A nanobody against a VWFA domain-containing protein

A glutamate on a helix is the landmark of this site on a VWFA domain-containing protein, where a helical stretch lies beside a strand. Every structure and every statement about affinity here comes from computation, and none has been checked by experiment.

Target sequence: MDLLVVVDGVTDYGAWRKVFDEDEGERAKFADSMEAGPLDNDKVAIVAYGVDMEAMGAFMGTPEFAERTSSIQTGVNLYNLEALSQ

Starting nanobody: QVQLVESGGGMVQPGGSLRLSCAASGFTFNDLAMSWVRRAPGKGPEWVSDILIRSGETYYADSVKGRFTISRDNAKNTLYLQMNSLKPEDTALYYCVKSFIVGGRFLQSWGQGTQVTVSS

Residues are numbered sequentially along each chain, not by an antibody scheme. In the starting model, the binder's CDR2 gathers around that glutamate, Glu54, and framework residues Val37, Pro45 and Trp47 surround target Pro63. CDR1 rests on the helix, while CDR3 reaches both the helix and target Leu78 in the strand.

Step 1 makes the change A33I in CDR1, and predicted affinity is lower than for the start. Ala33 only grazes target Ala58, and with isoleucine the binder cannot be placed reliably. A branched side chain may be too large this close to the helix.

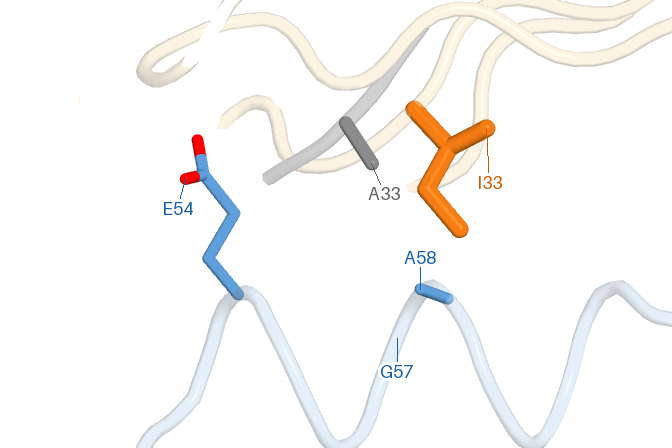
A33I is shown beside target Glu54, Gly57 and Ala58, with the old side chain gray, the new one orange and the target's residues blue. Here and below, any dashes link polar atoms that lie close in one sampled model; the text counts only contacts that most of the models share.

Step 2 pairs I53K in CDR2 with I101M in CDR3 and lowers predicted affinity. Ile53 lightly touches target Glu54, and Ile101 lies against target Leu78. The variant has no dependable model, so there is no evidence that the lysine pairs with the glutamate, and either change could be responsible.

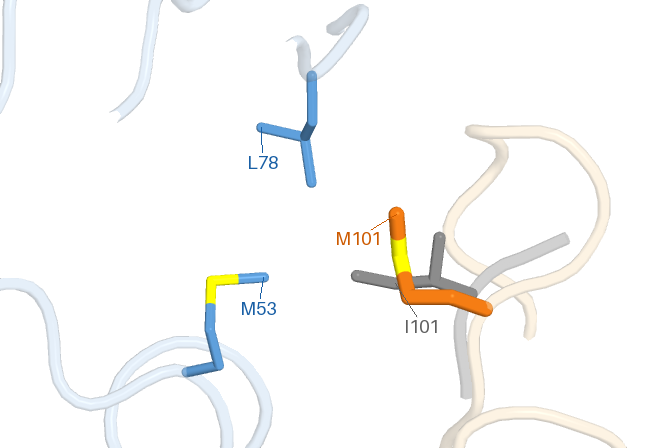
I101M is shown near target Met53 and Leu78, with the variant laid onto the earlier pose.

With L32K and G104I in step 3, predicted affinity falls. Leu32 in CDR1 covers target Met53, Glu54 and Gly57, while Gly104 in CDR3 shares a backbone hydrogen bond with target Leu78. No clear binding mode emerges. A partly buried charge or crowding at the strand could explain the loss.

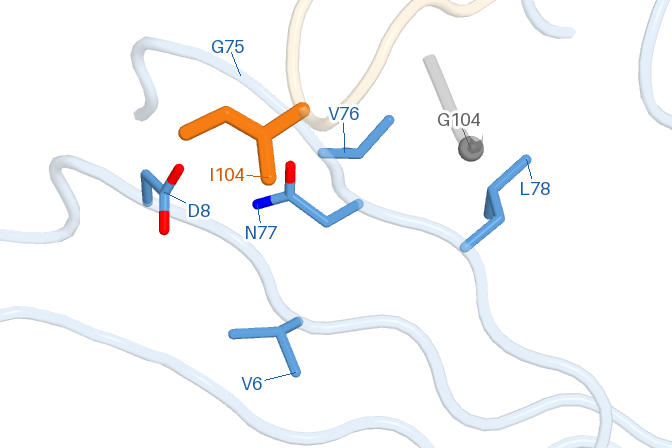
G104I is overlaid on the earlier pose near target Asp8, Val76, Asn77 and Leu78.

Step 4 combines E57K and S99Y, for a lower predicted affinity. The binder's Glu57 sits near the like charge of target Asp52, so lysine looks chemically reasonable. Ser99 in CDR3, however, skims target Gly57 and Gly61, where a ring may not fit. The variant's placement is too uncertain to check either idea.

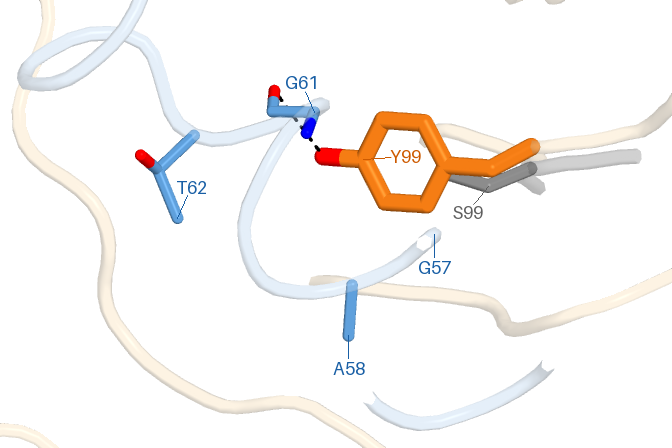
S99Y is shown with target Gly57, Ala58, Gly61 and Thr62.

I53K and F106L, in step 5, give lower predicted affinity. Ile53 has only its light contact with target Glu54, but Phe106 in CDR3 spreads over target Gly57, Met60 and Gly61. Glycines leave a flat surface that a ring probably covers better than leucine. No trustworthy complex results, and the lysine may share the blame.

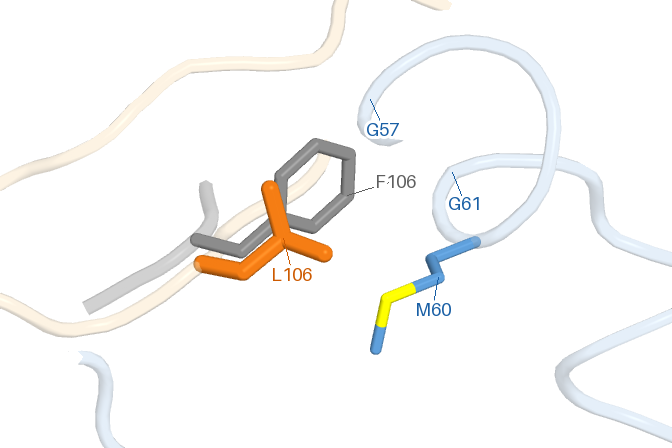
F106L is shown against target Gly57, Met60 and Gly61.

Step 6 tries S55N alone, and predicted affinity drops. Ser55 in CDR2 has a backbone hydrogen bond with target Glu54, whereas the variant finds no settled position. The turn may have little room for a longer side chain. The start remains the running best.

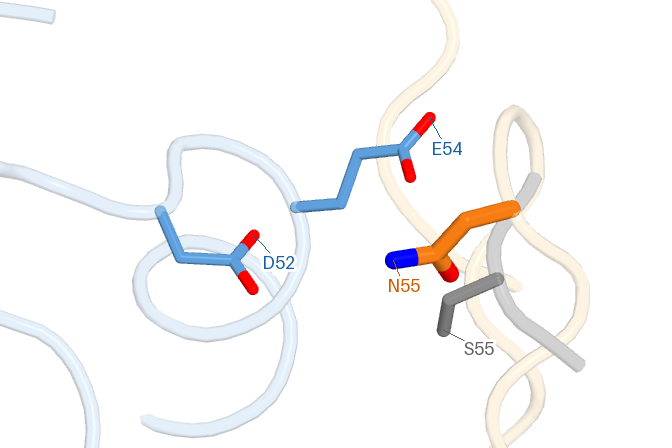
S55N is shown near target Asp52 and Glu54.

Step 7 tries S99N alone, and predicted affinity is higher. Asparagine keeps serine's light contacts with target Gly57 and Gly61 and also reaches Ala58, although binder Gln108 stops packing against Gly61. A modestly larger polar group may fill the space better. This variant becomes the running best.

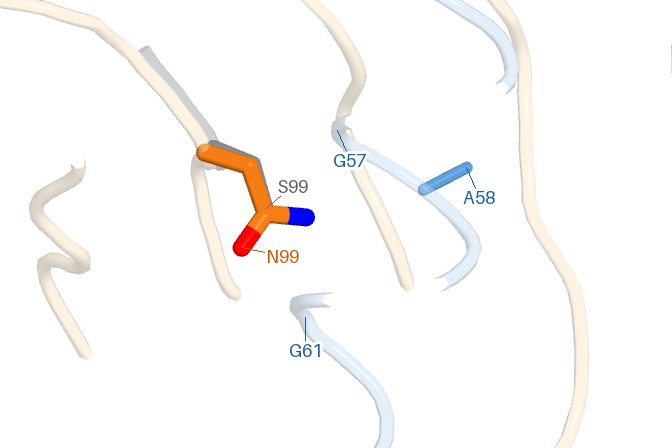
S99N is shown with target Gly57, Ala58 and Gly61.

Step 8 adds S55G and R105Y, which lower predicted affinity. In the running best, Ser55 bonds to target Glu54, and Arg105 in CDR3 hydrogen-bonds to target Asn77. The new contacts cannot be read with confidence. Glycine may loosen the CDR2 turn, and tyrosine may be a poor substitute for arginine's long polar reach.

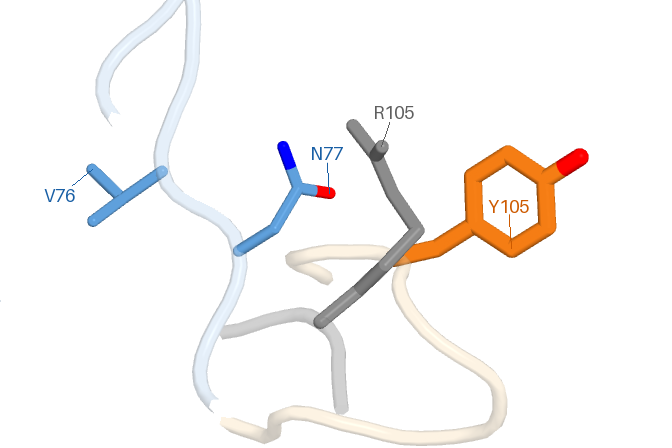
R105Y is laid onto the earlier pose beside target Val76 and Asn77.

L32K and G104L in step 9 leave predicted affinity far lower, with no credible bound arrangement. The contacts at stake are those of Leu32 with the target helix and of Gly104 with the backbone of target Leu78. Since L32K is present here as in step 3, neither step isolates the cost of bulk at binder position 104.

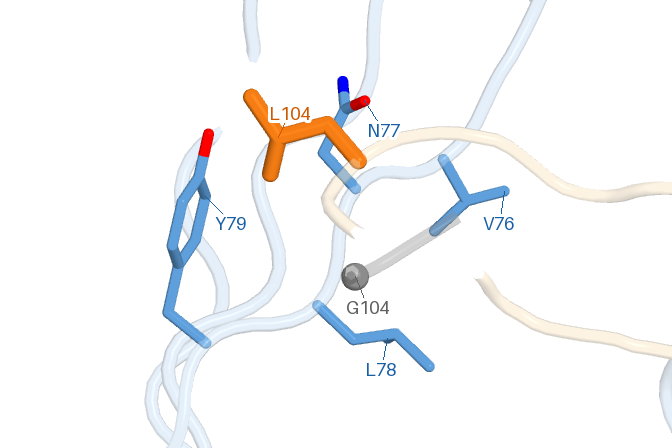
G104L is overlaid on the earlier pose with target Val76, Asn77, Leu78 and Tyr79.

Step 10 changes CDR2 with I53L and S55D, and predicted affinity is much lower. Both original residues contact target Glu54. Aspartate would bring a negative charge close to that glutamate, which makes repulsion plausible, but the variant has no reliable structure and the leucine may also contribute.

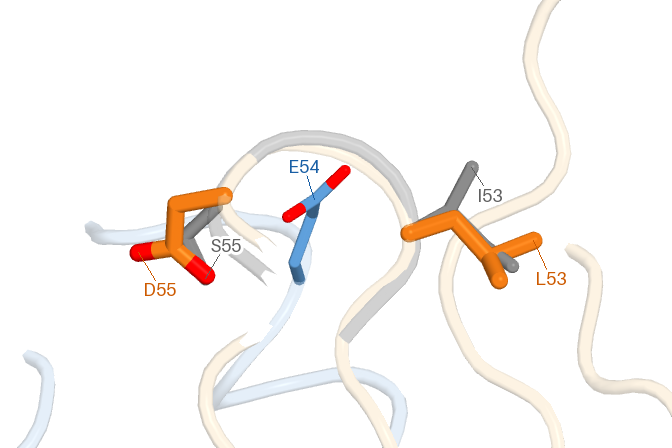
S55D and I53L are laid onto the earlier pose next to target Glu54.

Step 11 changes CDR3 with G104S and L107A, and predicted affinity is much higher. Ser104 keeps the backbone bond with target Leu78, adds a hydrogen bond to Asn77 and packs against Tyr79. Binder residue 107 has no lasting target contact as either leucine or alanine. The new contacts point toward the serine, though the alanine could help by altering the loop's shape. Both changes join S99N in the running best.

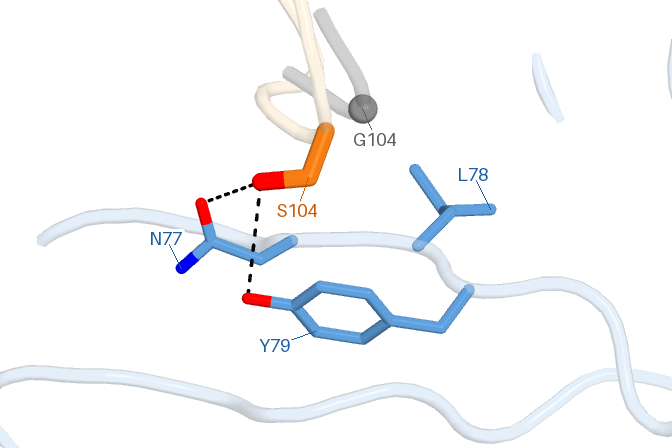
G104S is shown with target Asn77, Leu78 and Tyr79.

In step 12, L32M with R105Y sharply lowers predicted affinity. In the running best, Arg105 now forms a salt bridge with target Asp8, hydrogen-bonds to the backbone of Thr74 and lies on Gly75. Tyrosine cannot supply that charge, and methionine may fit target Met53, Glu54 and Gly57 less well than Leu32 does. Where the variant sits is unresolved.

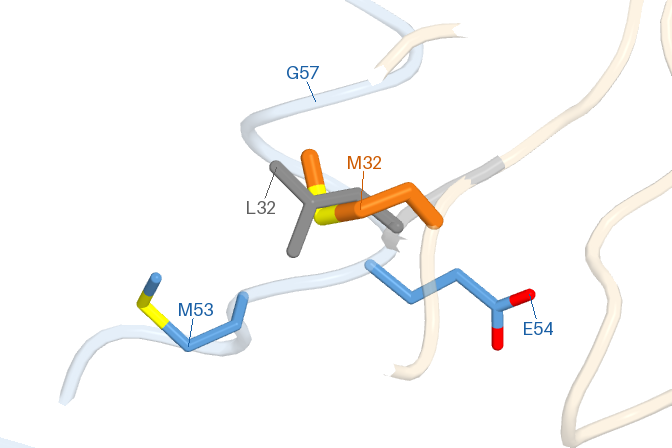
L32M is shown against target Met53, Glu54 and Gly57.

R105W on its own, in step 13, makes predicted affinity far lower. Tryptophan only brushes target Val76 and Asn77, giving up arginine's contacts with Asp8, Thr74 and Gly75. Binder Leu32 also loses its packing against target Glu54. A large ring apparently cannot make up for the salt bridge and hydrogen bond.

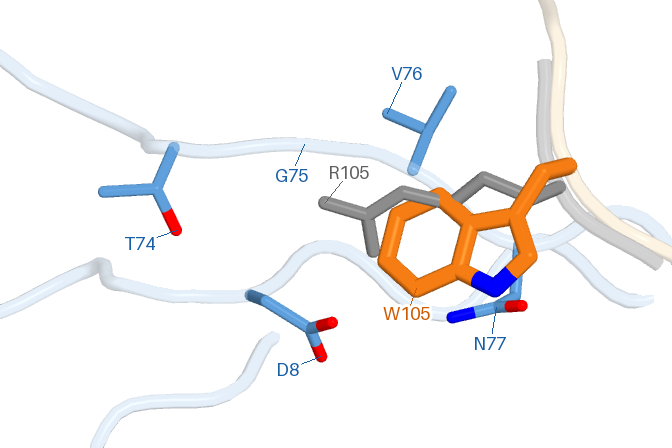
R105W is shown with target Asp8, Thr74, Gly75, Val76 and Asn77.

Step 14 introduces R105F, and predicted affinity again falls steeply. Phenylalanine's side chain can neither pair with target Asp8 nor donate a hydrogen bond to Thr74, and no convincing complex forms. Together with the tyrosine and tryptophan variants, this suggests that the position depends on arginine's charge and reach.

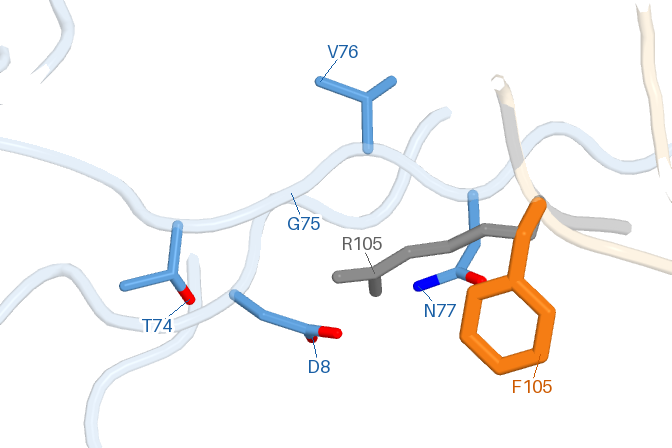
R105F is overlaid on the earlier pose near target Asp8, Thr74, Gly75 and Asn77.

For L32N in step 15, predicted affinity is far lower. Leucine's packing against target Met53, Glu54 and Gly57 gives way to an uncertain placement. Asparagine is similar in size but polar, so this single change suggests that the patch prefers a nonpolar partner.

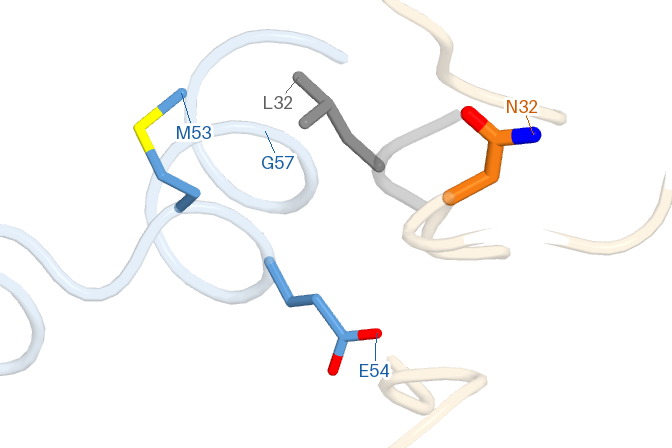
L32N is shown beside target Met53, Glu54 and Gly57.

Step 16 brings L52Y and G103D together and raises predicted affinity. Tyr52 in CDR2 keeps leucine's contacts with target Glu54 and Ala55 and extends to Ala58, while binder residue 103 makes no steady contact before or after. Binder Ser55 gains a hydrogen bond to target Glu54, and binder Arg105 gains one to target Asn77. In exchange, the binder's Asp50 no longer packs against Ala58, and its Ser104 loses the bond to Asn77. Broader coverage of the helix is a likely reason for the gain, but the changes are not tested apart. Both are carried forward.

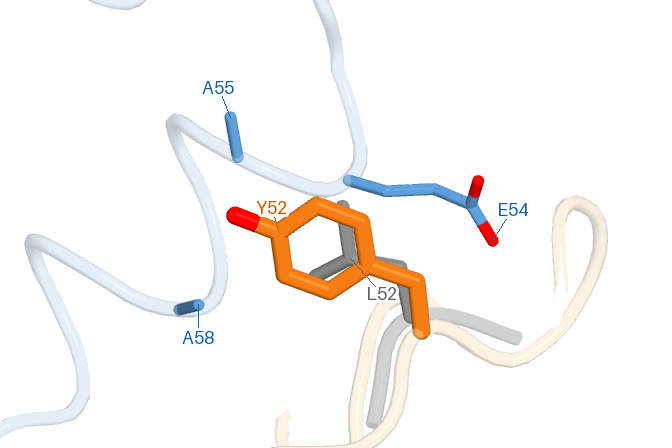
L52Y is shown with target Glu54, Ala55 and Ala58.

Step 17 makes N99F and F106L, and predicted affinity is much lower. Asn99 lightly touches target Gly57, Ala58 and Gly61. Phe106 covers target Gly57, Met60 and Gly61 and shares a backbone hydrogen bond with Val76. The variant cannot be positioned with confidence, perhaps because a ring crowds position 99 while leucine leaves a gap at 106.

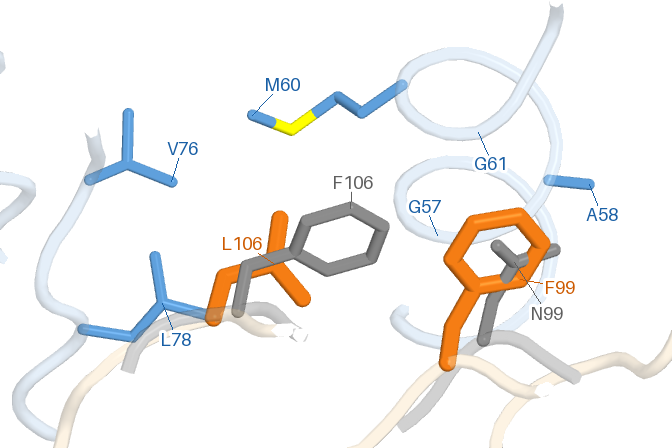
F106L and N99F are shown with target Gly57, Ala58, Met60, Gly61, Val76 and Leu78.

The best design overall comes from step 16. It carries L52Y, S99N, G103D, G104S and L107A, its interface is modelled with confidence, and its predicted affinity is far higher than that of the start.

Final nanobody: QVQLVESGGGMVQPGGSLRLSCAASGFTFNDLAMSWVRRAPGKGPEWVSDIYIRSGETYYADSVKGRFTISRDNAKNTLYLQMNSLKPEDTALYYCVKNFIVDSRFAQSWGQGTQVTVSS

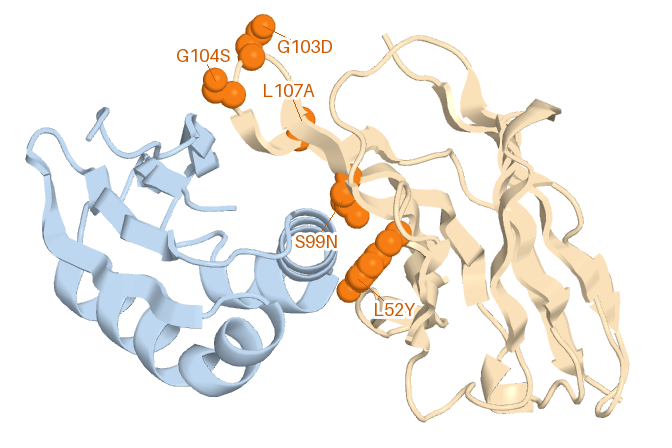
The whole final complex is shown with the target pale blue, the binder pale orange and the side chains that differ from the start as orange spheres.

The predictions favor a binder that holds the helical stretch and the strand together. Along the strand, they favor arginine at binder position 105, paired with target Asp8, and a small residue such as serine at 104, whose backbone bonds to target Leu78. Over the helix, they favor nonpolar leucine at binder position 32 and aromatic rings at 52 and 106, although the evidence for both rings comes from paired changes. Compact side chains suit the closer approaches, with alanine at 33, asparagine at 99, and serine at 55 to hydrogen-bond with target Glu54. The framework contacts around target Pro63 persist but are never varied, and the like charges of binder Glu57 and target Asp52 remain an open question.

The predictions argue against aromatic residues at binder position 105, polar or charged residues at 32, and added bulk at 33 or 55. With less certainty, because other changes accompany them, they also disfavor rings at 99, large aliphatic residues at 104, replacing Ile53, and an acidic residue at 55 beside target Glu54.